# Designing a nanobody against a CsgBAC regulator

A tryptophan, the only one in the chain, sits in a mostly helical patch of our target, the CsgBAC operon transcriptional regulatory protein from Roseovarius. Every structure and effect on binding described here is a computed estimate, and none has been measured.

Target sequence: MLPDPEPSEANDIANACQSKPSKLKAHNAAVIAKLTAREFQIMDFIAKGERNKTIARLLGLSEHTIKLHVHNIFGKIGVDNRTSAARWYLSKNAQLEIE

Starting nanobody: QVQLVESGGGLVQAGDSLRLSCAASGRTSSTDNMGWFRQALGKEREFVAVILGSPGFTYYTDSVKGRFTISRDNAKNTVYLQMNSLKPEDTAVYYCARQGGDSDYFVYEEEAFAYWGQGTQVTVSS

Here is the predicted structure of the unmutated complex.
């Protein structure tokens, strides 16, 4: 009934997010612990929709340095584009430790 | 400059709760990373909790996870540490810290923080 796998990618992501909440919390906590203070600053600007040139100006860094930080952030949080990074950062369901 | 003042420490019994407050004076930013560290007698200062960025990601050392909650009130320029189910092992001087240190360090490392309070004592008797 599924001749092509295109719809299953969303289901695979949803399944990974729903499987074993304690493992998901530990994974997100481990990812957060690998980010530097600078990387969190940059994530906040990305979530606000700022472009690299603007972020560079606001932080007093070169645009090349911002591109490198953004690349490293994406690798650490496991995304490959800016929209997904912003969603990860803003998601209340990204297992922020509330209790 | 920025000054941080902790309050809310005291002597309590095991199982009790306390809420620590850290009021900042001077320049404020709602996106600064803020944290709590503690130092027990004869031990090195250790990470307890941090609240990060605009949406407030939180991260805790394993020994307090599920018992302690860090939060902040940006309107009051204050960070809180709610400590529930206190144990004698939680006895320490608790320090509030605010970012501004070396941004290349991890968010739980002392070197990432430039501004520190003078500490408030928490003593948990059995």
């Amino acid at each position: 009934m599924l001749p092509d796998p295109e719809p299953s990618e969303a289901n695979d992501i949803a399944n990974a997010c729903q499987s074993k909440p304690s493992k998901l919390k530990a994974h997100n906590a481990a990812v957060i612990a690998k980010l530097t203070a600078r990387e969190f600053q940059i994530m906040d600007f990305i979530a606000k929709g700022e472009r690299n040139k603007t972020i560079a100006r606001l932080l007093g860094l070169s645009e090349h340095t911002i591109k490198l930080h953004v690349h490293n952030i994406f690798g650490k949080i496991g995304v490959d584009n800016r929209t997904s990074a912003a969603r990860w950062y803003l998601s209340k369901n990204a297992q922020l430790e509330i209790e | 400059q920025v000054q941080l003042v902790e309050s809310g420490g005291g002597l309590v019994q095991a199982g009790d709760s306390l809420r620590l407050s850290c009021a900042a004076s001077g320049r404020t930013s709602s996106t600064d990373n803020m944290g709590w560290f503690r130092q027990a007698l004869g031990k090195e200062r250790e990470f307890v909790a941090v609240i990060l960025g605009s949406p407030g990601f939180t991260y805790y050392t394993d020994s307090v996870k599920g018992r302690f909650t860090i939060s902040r009130d940006n309107a009051k320029n204050t960070v809180y540490l709610q400590m529930n189910s206190l144990k004698p092992e939680d006895t320490a001087v608790y320090y509030c810290a605010r970012q501004g240190g070396d941004s290349d360090y991890f968010v739980y490392e002392e070197e990432a923080f430039a501004y520190w309070g003078q500490g408030t004592q928490v003593t948990v008797s059995s």

Residues are numbered sequentially along each chain, without an antibody numbering scheme. Mutations are always in the binder, whose starting sequence is the initial running best.

## Design 1: S103D+D104T

Does S103D+D104T bind more tightly or more loosely than the running best? More loosely, by prediction. The pair shifts a negative charge along CDR3, but neither version docks convincingly, so contacts cannot explain the loss.

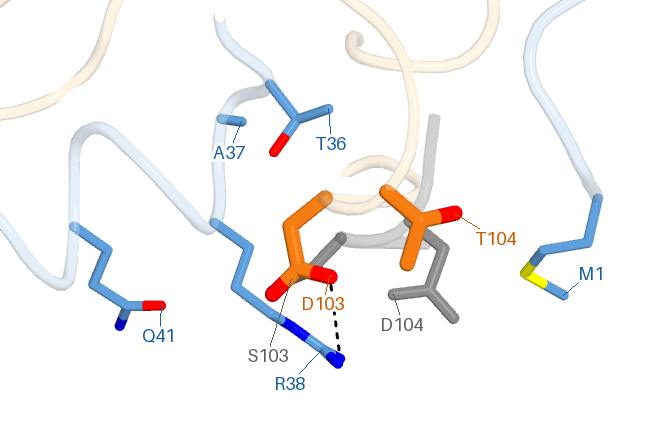
S103D+D104T beside target T36, A37 and R38, with old side chains gray, new ones orange and target residues blue. Here and below, any dashes link polar atoms that lie close in one sampled model; the text follows the consensus of the predictions, so the two can differ.

## Design 2: S103W+Y108K

Does S103W+Y108K leave binding intact? No, it is predicted to impair it. CDR3 gains a bulky ring and trades another for a positive charge, while the binder's placement stays uncertain.

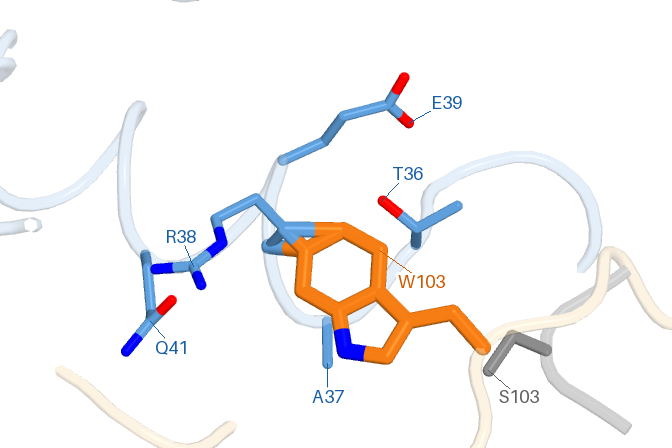
S103W beside target A37, R38 and E39.

## Design 3: P55F

Does P55F reduce affinity? No, computed affinity rises. A credible pose emerges, with this CDR2 phenylalanine against target D44, A47, K48, Y89 and L90. A larger hydrophobic side chain, or a backbone freed from proline, may help the loop settle. P55F is carried forward.

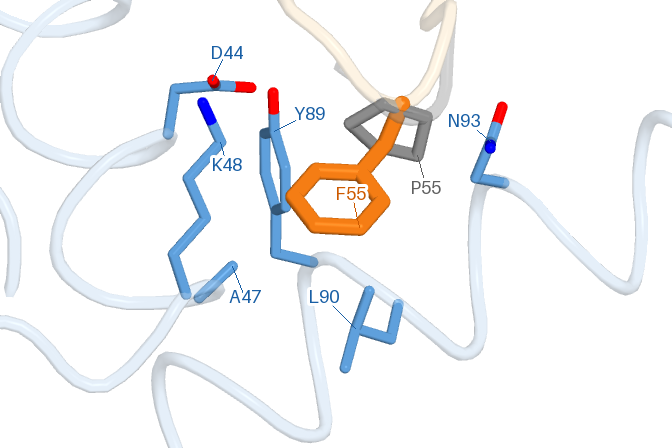
P55F beside target D44, K48, Y89 and L90.

## Design 4: G53S+G56K

Does G53S+G56K make the binder less sticky? Yes, in the model. In CDR2, G53 grazes target D44 and Y89, and G56 grazes target N93. Replacing both leaves no reliable pose, perhaps because the loop needs glycine's flexibility.

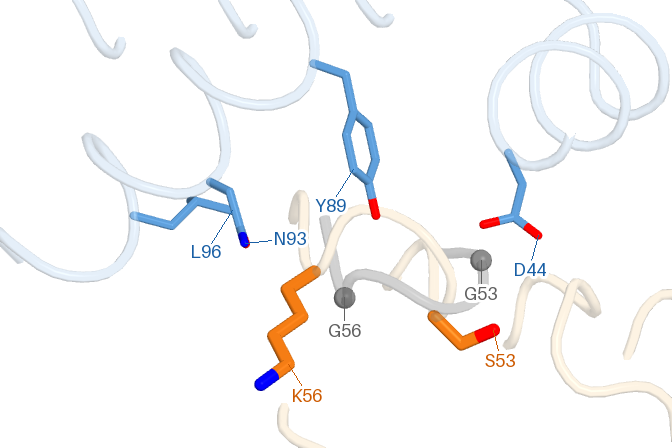
G53S+G56K beside target D44, Y89 and N93.

## Design 5: F55H

Is F55H a favourable change? It is predicted to be neutral, so the running best stands. Histidine keeps target Y89 and L90 but gives up D44, A47 and K48, and binder S54 loses its hydrogen bond to target K48. Those lost contacts appear dispensable.

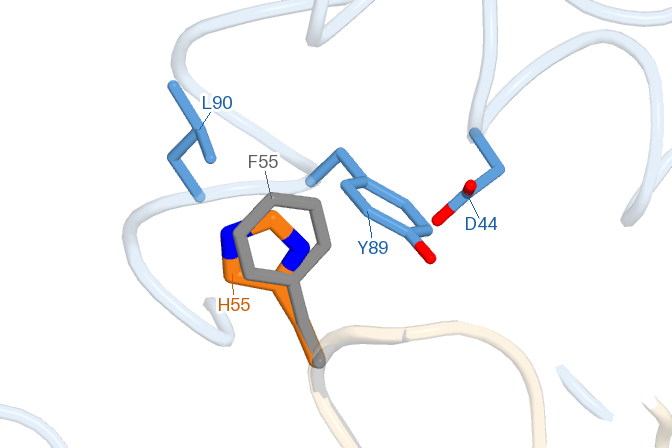
F55H beside target D44, Y89 and L90.

## Design 6: F57N+Y59R

Does F57N+Y59R tighten or loosen binding? It is expected to loosen it greatly. In CDR2, F57 lies against target I32, F40, Y89 and K92, and Y59 against target A29, I32 and A33. Polar replacements leave no dependable pose, probably because they suit this largely hydrophobic surface poorly.

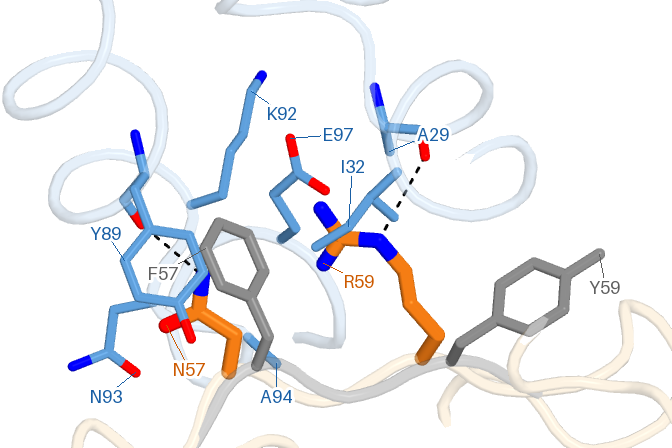
F57N+Y59R beside target A29, I32, Y89 and K92.

## Design 7: F55L+D102S

Does binding survive F55L+D102S? Yes, and the prediction improves. Leucine keeps target Y89 and L90, releases D44, A47 and K48, and adds a backbone hydrogen bond to K92. CDR3 position 102 has no lasting contact either way.

Elsewhere, binder S54, S103 and V107 lose contact with target K48, A37 and F40, respectively. Neither mutation can take sole credit here, and both are kept.

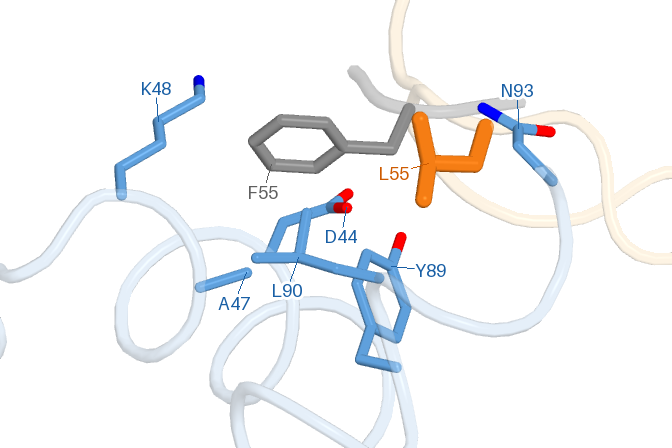
F55L beside target K48, Y89 and L90.

## Design 8: S103T+V107L

Does S103T+V107L lower affinity? Yes, computed affinity falls sharply. Position 103 retains its backbone bond with target R38. Also in CDR3, V107 touches target I32 and T36 and bonds to the L35 backbone. Leucine keeps T36 and reaches A37 and F40, but loses I32 and that bond, suggesting a poorer fit. Binder L55 also leaves target L90.

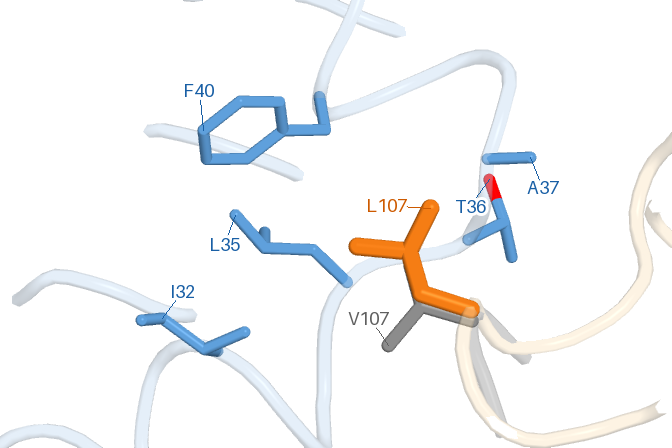
V107L beside target I32, L35, T36 and F40.

## Design 9: L52W+L55E

Is the binder less sticky with L52W+L55E? Yes, far less in the model, and it no longer docks reliably. In CDR2, tryptophan may crowd the space where L52 meets target F40, while glutamate brings charge to where L55 meets target Y89 and L90.

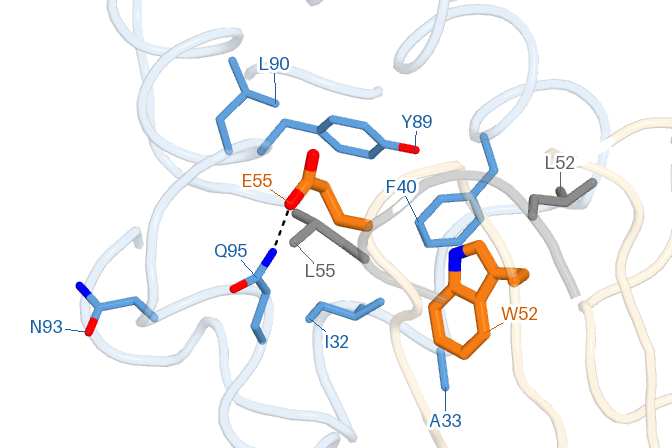
L52W+L55E beside target F40, Y89 and L90.

## Design 10: L52M+S103P

Does L52M+S103P favour binding? No, the prediction is unfavourable. Methionine keeps target F40 and adds I32. Proline keeps the backbone bond with target R38, rests against that residue and gains a backbone bond to T36. These added contacts do not explain the decline.

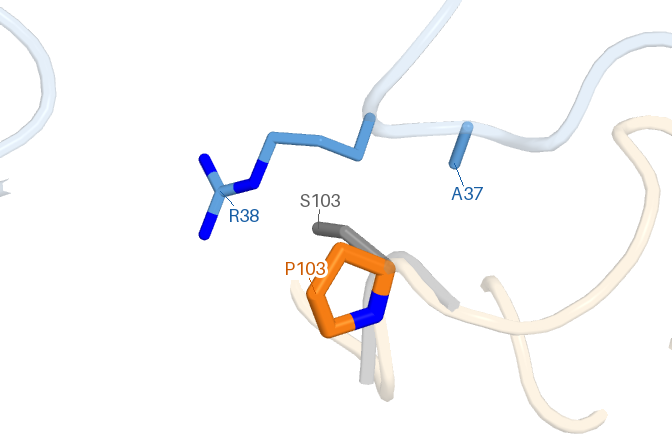
S103P beside target A37 and R38.

## Design 11: G100D+G101S

Is binding tighter or looser with G100D+G101S? Tighter, by prediction. Neither CDR3 glycine holds a steady contact, whereas D100 brushes target A37 and S101 hydrogen-bonds to target Q41 and the R38 backbone. Binder S54 also gains a backbone bond to target Y89. New bonds and a less floppy loop may both help, and the pair is kept.

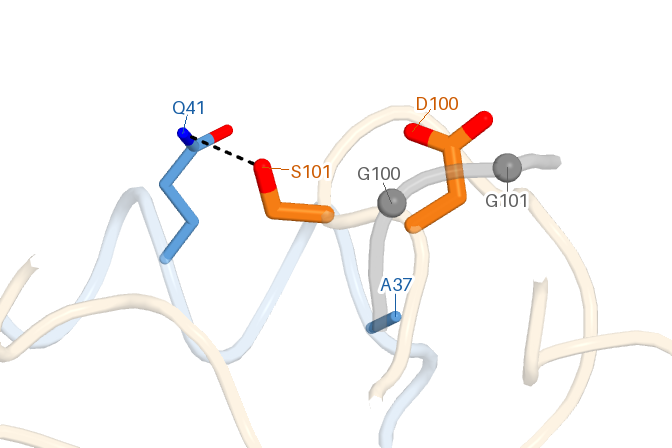
G100D+G101S beside target A37 and Q41.

## Design 12: N33S+L52I

Does N33S+L52I preserve binding? Yes, and it is predicted to improve it. CDR1 position 33 gives up a faint contact with target A37, while isoleucine meets target F40 as leucine does. Binder F106 gains target T36 and V107 regains F40, though S54 loses its bond to Y89. The benefit may be indirect, through better seating of CDR3. Both mutations join the running best.

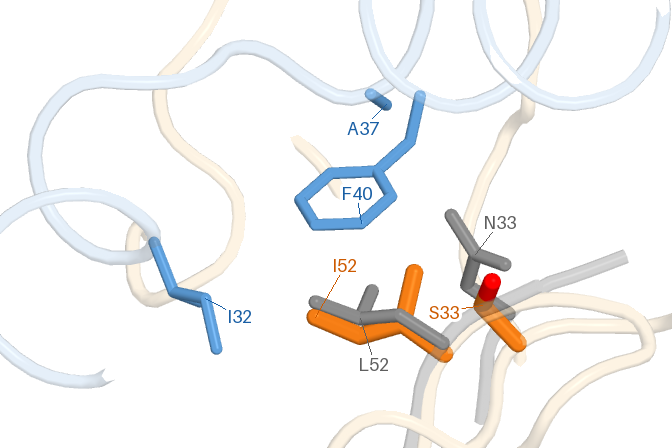
N33S+L52I beside target I32, A37 and F40.

## Design 13: L55F+G56D

Does L55F+G56D cost affinity? Yes, computed affinity drops. Phenylalanine regains target D44, A47 and K48 but loses the backbone bond to K92, and aspartate loses glycine's light contact with K92. Binder S54 gains bonds to target D44 and K48, yet V107 leaves target I32 and T36.

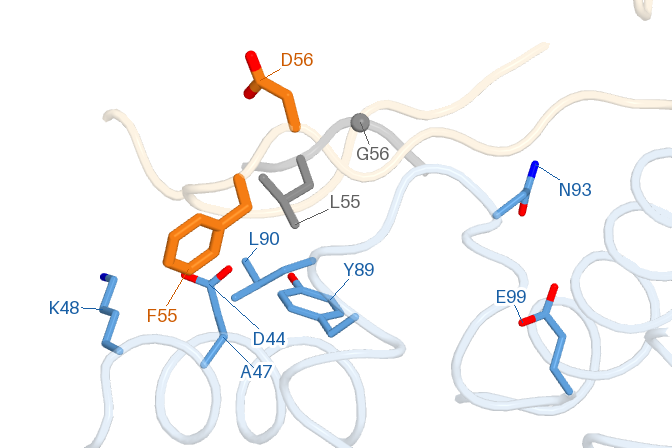
L55F+G56D beside target D44, K48, Y89 and L90.

## Design 14: L55F

Does L55F alone make the binder less sticky? Yes, the model says so. The ring adds target D44 and A47, and binder S54 gains a backbone bond to D44, but the bond to target K92 disappears. This isolates a preference for leucine in the present background, despite its smaller footprint.

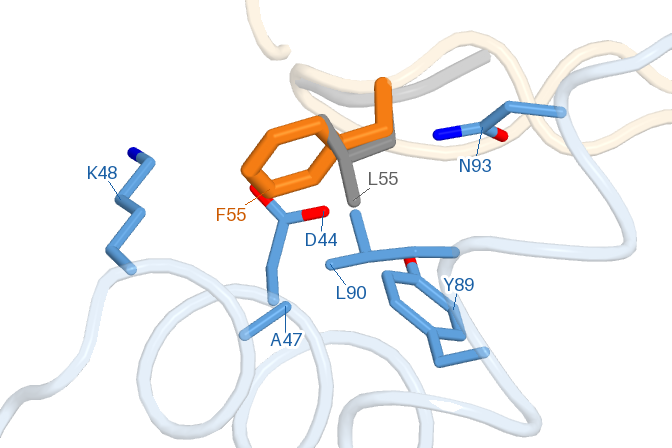
L55F beside target D44, A47, Y89 and L90.

## Design 15: L55F+F106P

Is L55F+F106P helpful? No, it is predicted to be harmful. F55 keeps the bond to target K92 here, so losing that bond cannot be the whole story. In CDR3, F106 rests on target K34 and T36, whereas proline only skims A33, L35 and T36. The pose shifts, pulling binder Y59 from target A33 and V107 from target I32 and T36.

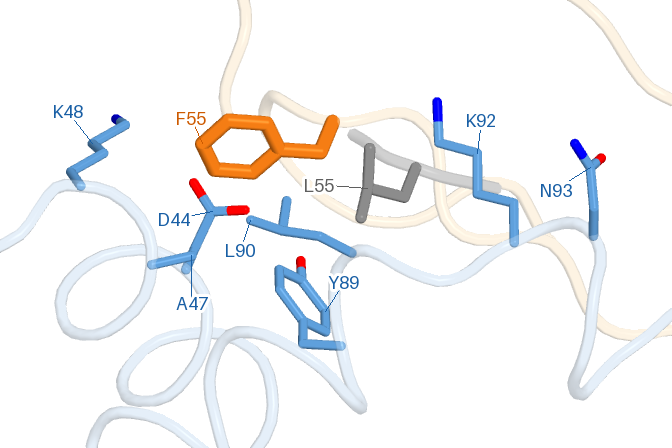
L55F beside target Y89, L90 and K92.

## Design 16: F106P+V107I

Does F106P+V107I strengthen or weaken binding? It is expected to weaken it severely. Proline again only skims the target, and isoleucine keeps target L35, T36 and F40 but loses I32. Binder Y59 also leaves target I32, while Q99 and Y105 lose target A37. The disturbance appears to spread across both loops.

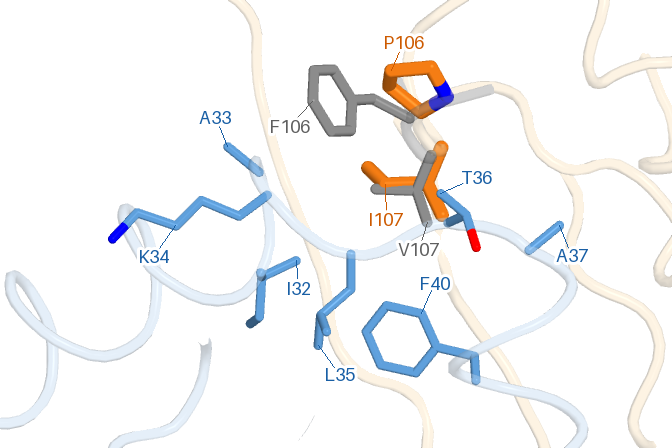
F106P+V107I beside target I32, K34, T36 and F40.

## Design 17: L55F+Q99L

Does L55F+Q99L leave binding unharmed? No, predicted binding suffers. CDR3 position 99 touches target A37 with either side chain. F55 spreads to target D44, A47 and K48 but lacks the K92 bond, and binder V107 trades target I32, L35 and T36 for A37. Since L55F alone also fares worse, the role of Q99L is unclear.

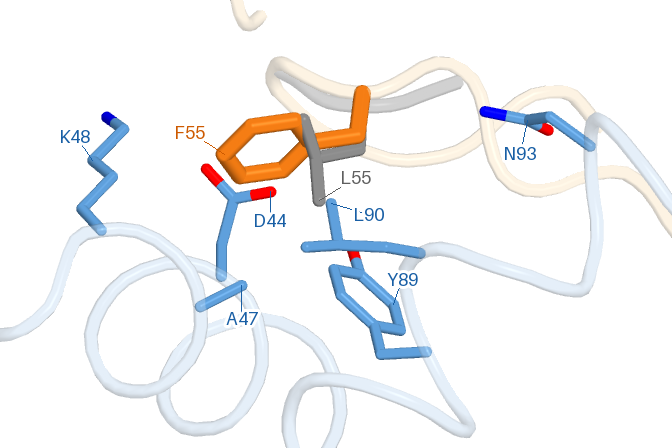
L55F beside target A47, K48, Y89 and L90.

## Design 18: L55F+V107I

Does L55F+V107I reduce affinity? No, computed affinity holds steady, and the running best stands. F55 again reaches target D44, A47 and K48, and its backbone bond moves from K92 to N93, which binder F57 also bonds to. I107 keeps target F40 and the L35 bond but loses I32 and T36. Isoleucine seems to offset the cost of L55F, though its own contacts do not show how.

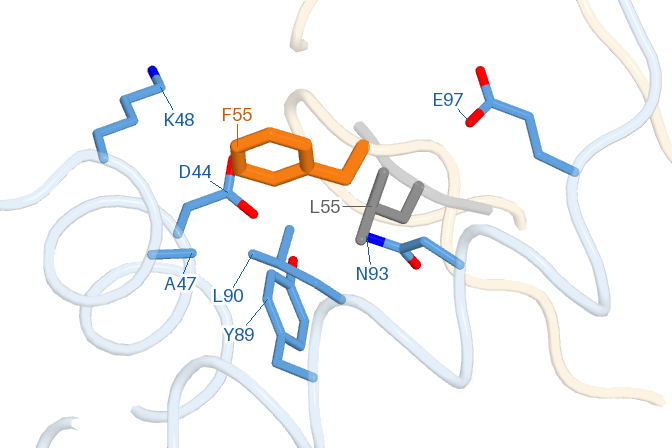
L55F beside target Y89, L90 and N93.

## Design 19: F57H+D104N

Does F57H+D104N make the binder less sticky? Yes, much less in the model. Histidine keeps target I32, Y89 and K92 and bonds to the Y89 backbone, but loses F40 and W88. CDR3 position 104 only grazes target T36, R38 and H69 either way. Binder Y59, Q99 and S101 lose target A29, A37 and R38, respectively. Lost aromatic packing is a plausible cause, though the removed charge may matter too.

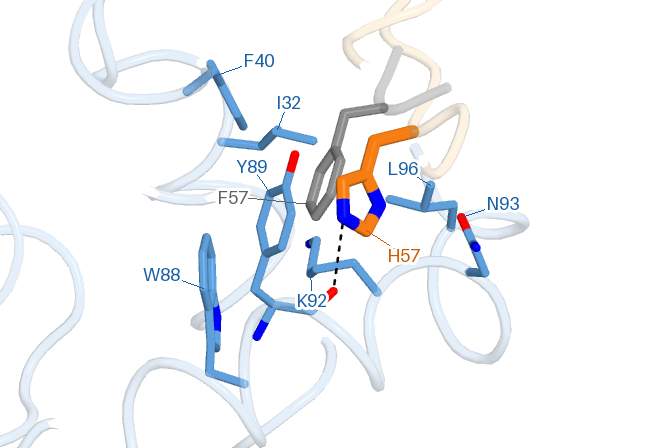
F57H beside target I32, F40, W88 and Y89.

## What the target wants

The overall best is design 12, which carries N33S+L52I+P55L+G100D+G101S+D102S. It is predicted to bind far better than the start, with moderate confidence in the interface.

Final nanobody: QVQLVESGGGLVQAGDSLRLSCAASGRTSSTDSMGWFRQALGKEREFVAVIIGSLGFTYYTDSVKGRFTISRDNAKNTVYLQMNSLKPEDTAVYYCARQDSSSDYFVYEEEAFAYWGQGTQVTVSS

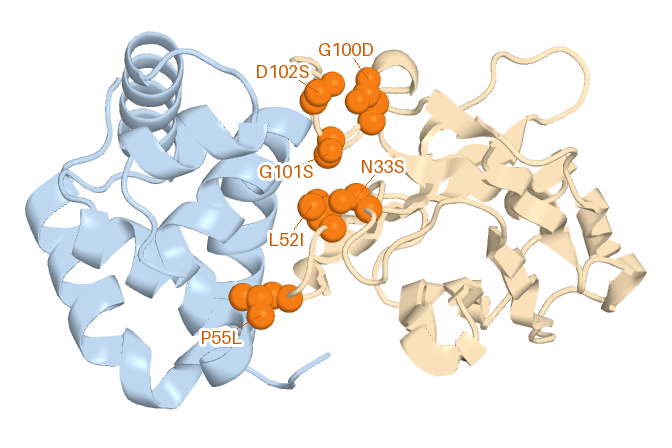
The final complex, with the target pale blue, the binder pale orange and side chains that differ from the start as orange spheres.

The predictions favour a largely hydrophobic CDR2: I52 against target F40, L55 against Y89 and L90, F57 among I32, F40, W88, Y89 and K92, and Y59 over A29, I32 and A33. Binder S54 adds a hydrogen bond to target D44.

In CDR3, they favour backbone pairing, with S101 and S103 bonding to target R38, Y105 to A37 and V107 to L35. Small polar S101 also reaches target Q41, aromatic F106 covers K34 and T36, and compact V107 fits against I32, T36 and F40.

They disfavour phenylalanine as a lone replacement for L55. Designs with polar residues at binder position 57, tryptophan at 52 plus glutamate at 55, proline at 106, or replacements for G53, G56 or S103 also fare worse, although all of that evidence comes from paired mutations.